# Mutating an antibody Fv against a DUF3343 protein

The target is a bacterial DUF3343 domain-containing protein.

Target sequence: MSALPPTHTLFLVPSANHAVQGEQALLRARIECRLLPVPRQVSSQCGVCLRVDWAERHRAGEVLGVAGTVVEGTHDIRMDGQQ

Starting Fv, numbered sequentially along each chain: VH: EVQLVQSGPELKKPGASVKVSCKASGYTFTNYGINWVRQAPGQGLEWMGWIYTNTGEPTYADDFKGRFVFSLDTSVSTAYLQISSLKAEDTAVYYCERVSKYSNWGQGTLVTVSS VL: DIQVTQSPSSLSASVGDRVTITCITSTDIRDNLNWYQQKPGKVPKLLISGAIRLEPGVPSRFSGSGSGTDFTLTISSLQPEDVATYYCLQQGPVPETFGQGTKVEIK

Co-folded model of the target and the binder:
Amino acid sequence: MSALPPTHTLFLVPSANHAVQGEQALLRARIECRLLPVPRQVSSQCGVCLRVDWAERHRAGEVLGVAGTVVEGTHDIRMDGQQ
Amino acid sequence: EVQLVQSGPELKKPGASVKVSCKASGYTFTNYGINWVRQAPGQGLEWMGWIYTNTGEPTYADDFKGRFVFSLDTSVSTAYLQISSLKAEDTAVYYCERVSKYSNWGQGTLVTVSS
Amino acid sequence: DIQVTQSPSSLSASVGDRVTITCITSTDIRDNLNWYQQKPGKVPKLLISGAIRLEPGVPSRFSGSGSGTDFTLTISSLQPEDVATYYCLQQGPVPETFGQGTKVEIK
């Protein structure tokens, strides 16, 4: 098999303040998430993102949208050995 | 094995204060927020607000801004609801809930306010 | 603040009946609606999140549908253990808001 399905989705945000606001919204909506630095495979720029399970990606997007969390981009990624 | 154990029932007079505790166990306390929900006798559920346990930052519904204060003691994995200047209309069961996919509710704390 | 109107306020049905409960919001909340069950004398239990997501351990006779402003909880075949009051909760804008509740009884 040439590729495995994604395990997570990353939501890229403009700042740590946006990340905390978005994390709060996701946790309130009962979506487990983590706030972490953007992986180098996704972007060479420094920044922060919100990581959710890939299965939650659509609902997470809706939650962030309603909460007014600015999302600059989304990336599906595979993280073996899930944290 | 997740448990939220709330403090016992309280009988208070108008004008007094009460502090309800909600002690969490079976999980990492700071990974999940805590909702506070009120239910007056024979009435529906009422969302009071929530507290983000990572930062301790509360958010209150409009009707609960003022006399109602959420706080934490993370060293003992405990959330608190303090109600000051108690009124008869504050008589209710107060629930804490860990905000997660599973139904993780405290057993409720009856606060009765009567003269 | 957003208004959440739940109907009916109560209903009585026979075992095996299809039961529907509706929740209407005053603004578009996309899919940000939860359903809770509270059996008599018990603490509330989350049944459905995100309008349609059945929570783990919830019987498959429960389902949710809708988006935007109109939402429905359906019990496809009512069972005796489903006697409870059901609440929707909007989770879009703060403050989150419960509906008034629907008391479900067996005839």

All structures and binding effects described here are predicted by computer, not measured in a laboratory.

## VH R98→S / VL R53→Y

Q: How does the starting design, the first template, respond to VH R98→S / VL R53→Y?

A: The candidate badly underperforms in silico and is dropped. VH R98 only grazes target R30, while VL R53 forms a salt bridge with target E56, despite lying near positive target R59. Losing that bridge may matter, but neither mutation is isolated.

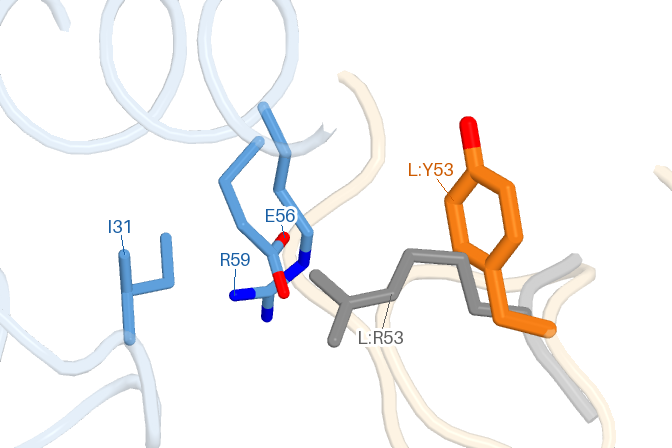
VL R53→Y overlaid on the template's pose near target I31, E56 and R59, with the old side chain gray, the new orange and target residues blue. Each close-up shows one of several predicted models, with close polar atoms joined by dashes; only those that persist from model to model count as bonds in the text.

## VH E97→Y / VH V99→I

Q: What follows from VH E97→Y / VH V99→I in CDR-H3?

A: A much weaker binder is expected. VH E97 pairs with the charge of target R30, and VH V99 rests against target R28 and R30. The mutations remove a charge and add bulk, and either could disturb this site.

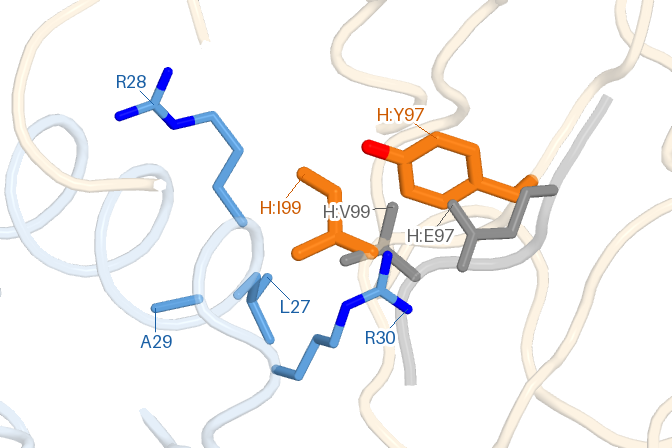
VH E97→Y / VH V99→I overlaid near target L27, R28, A29 and R30.

## VL R30→K / VL P93→Y

Q: How does VL R30→K / VL P93→Y fare?

A: It underperforms in silico. VL R30 lies against target V66 and forms a salt bridge with target E62, whereas VL P93 makes no lasting contact. The candidate cannot be placed reliably, leaving the cause open.

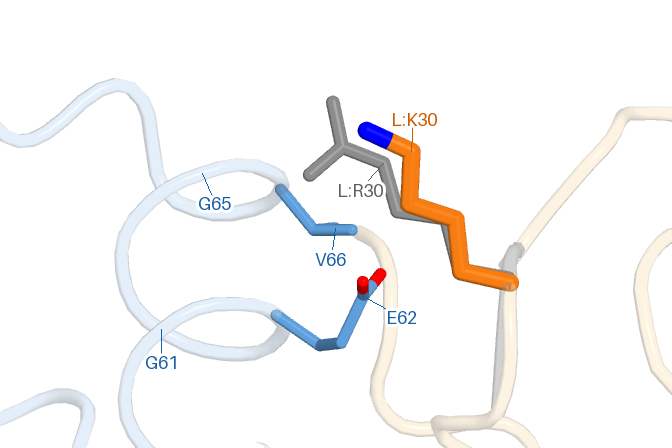
VL R30→K overlaid near target G61, E62, G65 and V66.

## VH S100→D

Q: What does VH S100→D do in CDR-H3?

A: It is predicted to be very harmful. VH S100 has a backbone hydrogen bond with target R30. An acid might seem to suit that arginine, but it could distort the loop or be repelled by target E32.

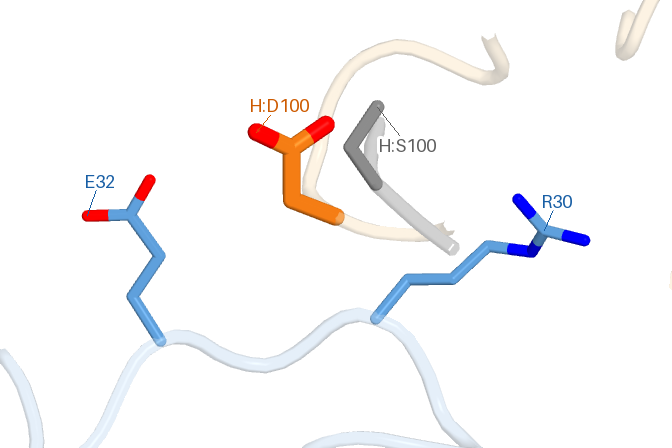
VH S100→D overlaid near target R30 and E32.

## VH Y52→N / VL N32→Y

Q: What about VH Y52→N / VL N32→Y?

A: This candidate is expected to bind far more weakly. VH Y52 covers target V20, E23, Q24 and L27, hydrogen bonding to that glutamate, while VL N32 just reaches target V63 and V66. Asparagine probably cannot replace the ring's broad surface, though either mutation could contribute.

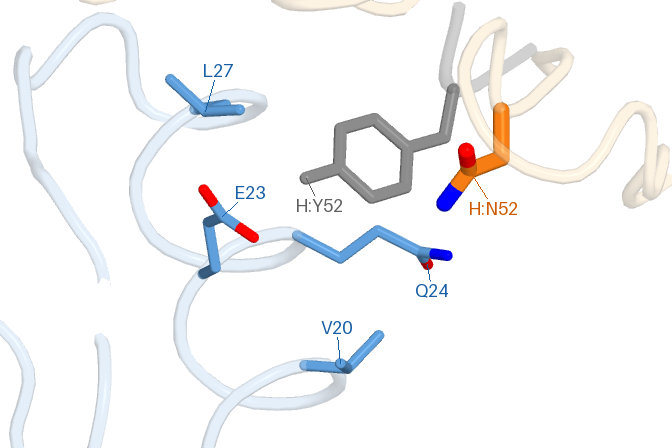
VH Y52→N overlaid near target V20, E23, Q24 and L27.

## VH E97→N

Q: What is the effect of VH E97→N alone?

A: Predicted binding falls sharply, so the starting design remains the template. Shorter, neutral asparagine cannot keep the salt bridge to target R30, suggesting that polarity is not enough here.

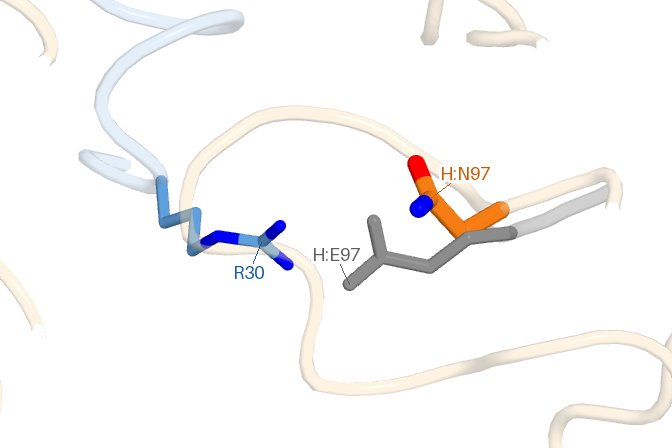
VH E97→N overlaid near target R30.

## VL R30→K / VL N32→F

Q: How does CDR-L1 respond to VL R30→K / VL N32→F?

A: The candidate outperforms in silico and becomes the template. VL K30 gives up the bridge to target E62 and only brushes target V66, but VL F32 settles against target R59 and V63, where asparagine offered little. The new packing plausibly outweighs the lost bridge, although the gain belongs to the pair.

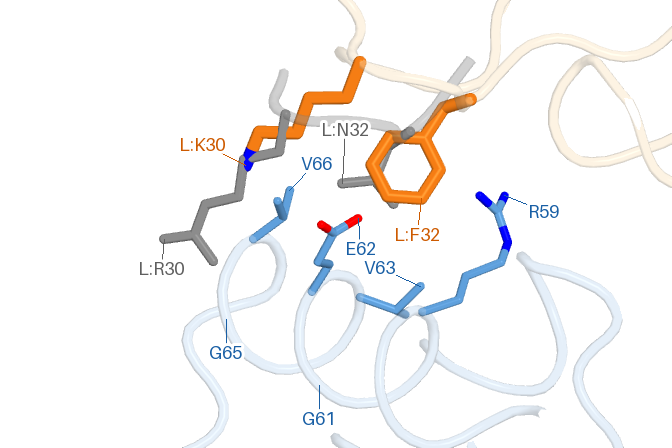
VL R30→K / VL N32→F with target R59, E62, V63 and V66.

## VL P93→Y

Q: What happens when this template receives VL P93→Y?

A: A large loss in binding is predicted, and proline stays. It has no stable target contact, so lost contacts do not explain the result. Its rigid ring may help shape CDR-L3.

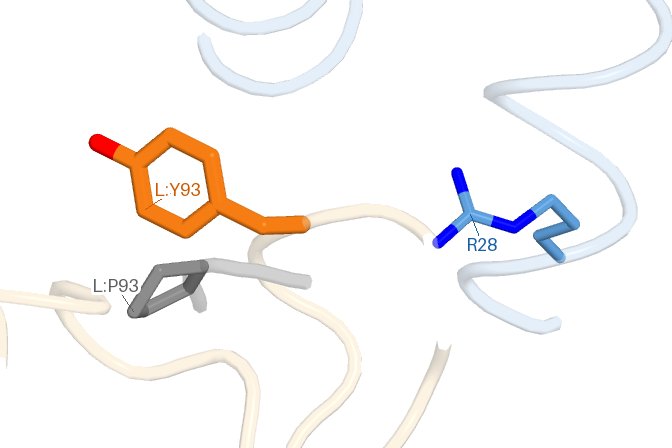
VL P93→Y near target R28.

## VL G50→W

Q: What comes of VL G50→W in CDR-L2?

A: The mutation is predicted to be helpful and is kept. Glycine hardly reaches target R59, whereas tryptophan lies against target I31, R59 and V63 and hydrogen bonds to the backbone of target A29. The large ring appears to fill unused space. Meanwhile, VL G92 gains a backbone hydrogen bond with target R28, and VL F32 loses its packing against target R59.

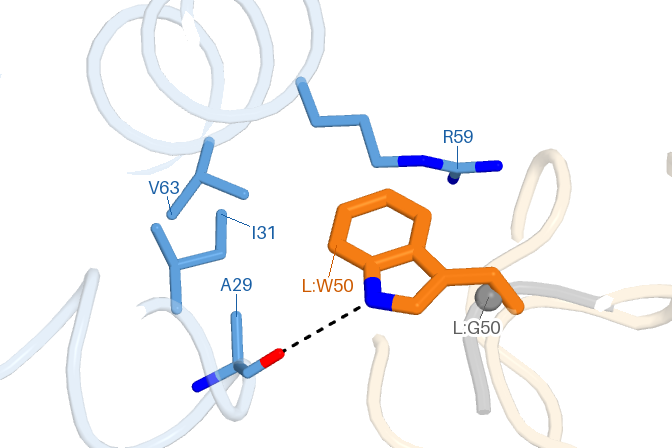
VL G50→W with target A29, I31, R59 and V63.

## VH S100→W

Q: And another tryptophan, VH S100→W?

A: It heavily underperforms in silico, with no dependable bound structure. Tryptophan, like aspartate before it, may not fit where the small serine makes its backbone hydrogen bond with target R30.

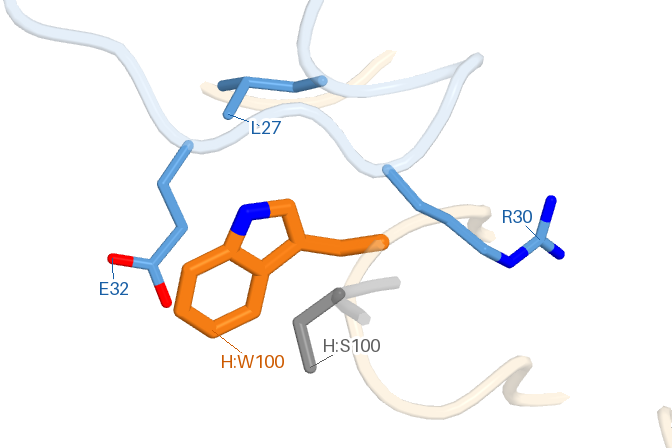
VH S100→W with target L27, R30 and E32.

## VH Y52→D

Q: How does VH Y52→D in CDR-H2 compare with the template?

A: It is expected to be a much weaker binder. Tyrosine spans target V20, E23, Q24 and L27, hydrogen bonding to target E23 and the backbone of target V20. Aspartate touches and hydrogen bonds only to target Q24, so reduced coverage of the helix is the likely cost.

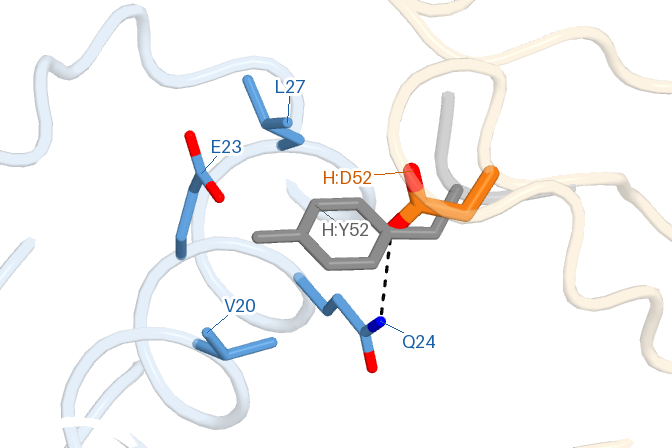
VH Y52→D with target V20, E23, Q24 and L27.

## VL G92→H

Q: What does VL G92→H do in CDR-L3?

A: It is predicted to be harmless but no real improvement, and is not kept. The backbone hydrogen bond with target R28 gives way to packing against target V66, perhaps an even trade.

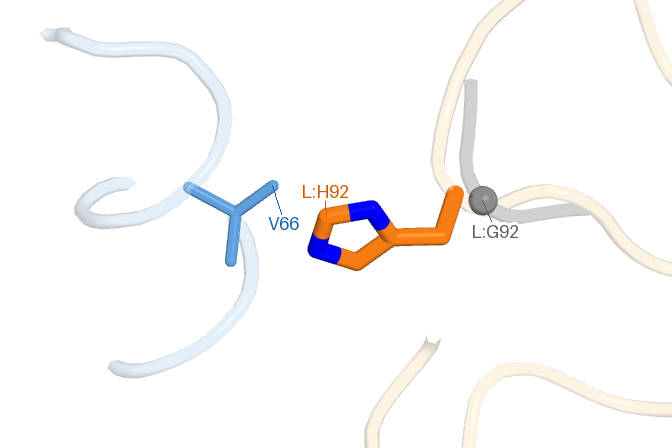
VL G92→H with target V66.

## VH Y52→N / VL W50→G

Q: Where does VH Y52→N / VL W50→G lead?

A: The candidate falls far below the template in silico. It removes one ring from the helix around target Q24 and another from target I31, R59 and V63. Both supply packing and hydrogen bonds, so both losses probably count.

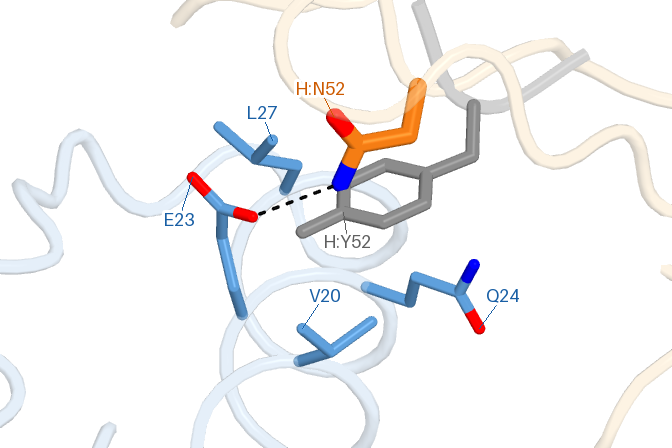
VH Y52→N with target V20, E23, Q24 and L27.

## VH K101→A

Q: How does VH K101→A in CDR-H3 turn out?

A: It is predicted to be harmful. Lysine lightly touches target R30, E32 and E56, while alanine reaches only the first. The positive charge may be useful near the two glutamates even without a salt bridge.

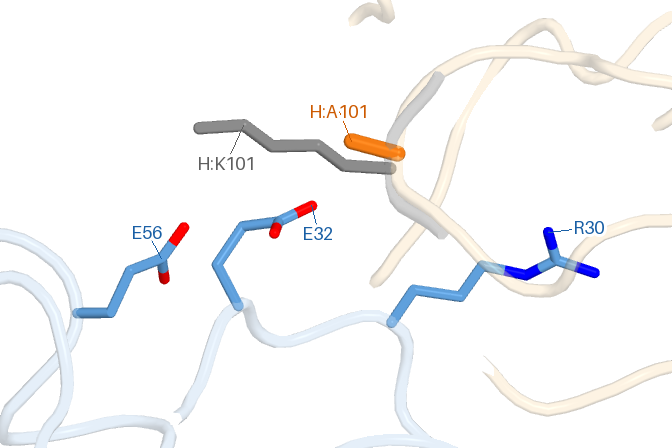
VH K101→A with target R30, E32 and E56.

## VH S100→K / VL D31→R

Q: What results from VH S100→K / VL D31→R?

A: Much weaker binding is expected, and the template stands. Lysine replaces the serine bonded to target R30. VL D31, though close to acidic target E62, has a salt bridge with target R59 that arginine cannot keep. Each new charge could be repelled by a target arginine, but their effects are not separated.

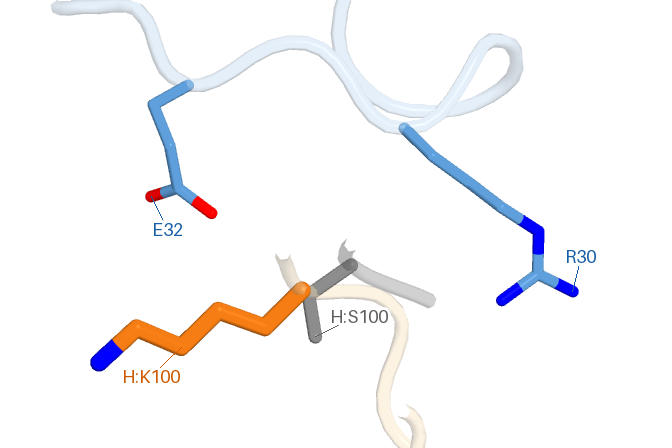
VH S100→K overlaid near target R30 and E32.

## VH N54→R

Q: What does VH N54→R do in CDR-H2?

A: The candidate is expected to be a stronger binder and becomes the template. A hydrogen bond to target E23 turns into a salt bridge, and the longer side chain reaches target L35. Charge and reach probably both help.

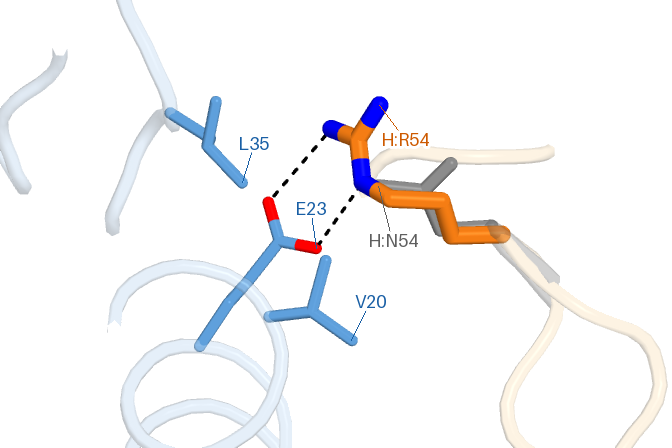
VH N54→R with target V20, E23 and L35.

## VH N54→R / VL R30→K / VL N32→F / VL G50→W

The best design carries these four mutations. It far outperforms the starting Fv in silico, and its interface is modelled with confidence.

Final sequence: VH: EVQLVQSGPELKKPGASVKVSCKASGYTFTNYGINWVRQAPGQGLEWMGWIYTRTGEPTYADDFKGRFVFSLDTSVSTAYLQISSLKAEDTAVYYCERVSKYSNWGQGTLVTVSS VL: DIQVTQSPSSLSASVGDRVTITCITSTDIKDFLNWYQQKPGKVPKLLISWAIRLEPGVPSRFSGSGSGTDFTLTISSLQPEDVATYYCLQQGPVPETFGQGTKVEIK

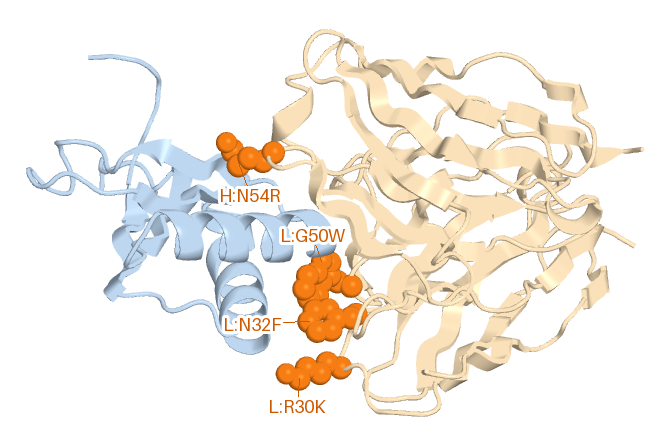
The final complex, with the target pale blue, the binder pale orange and the mutated side chains as orange spheres.

## What this target wants from a binder

The predictions favor aromatic rings on two patches: VH Y52 and VH W50 along the helix bearing target Q24 and L27, and VL W50 over target I31, R59 and V63, with VL F32 nearby.

They also favor matched charges. The acids VH E97, VL E96 and VL D31 meet target R30, R28 and R59, respectively, while VH R54 and VL R53 meet target E23 and E56. VH K101 rests against target E32. Target R30 looks central, held also by VH V99, VH S100, VL Y36 and VL L46.

The models argue against neutralizing VH E97 or VH K101, shrinking VH Y52, putting bulk or charge at VH S100, and exchanging VL P93 for tyrosine.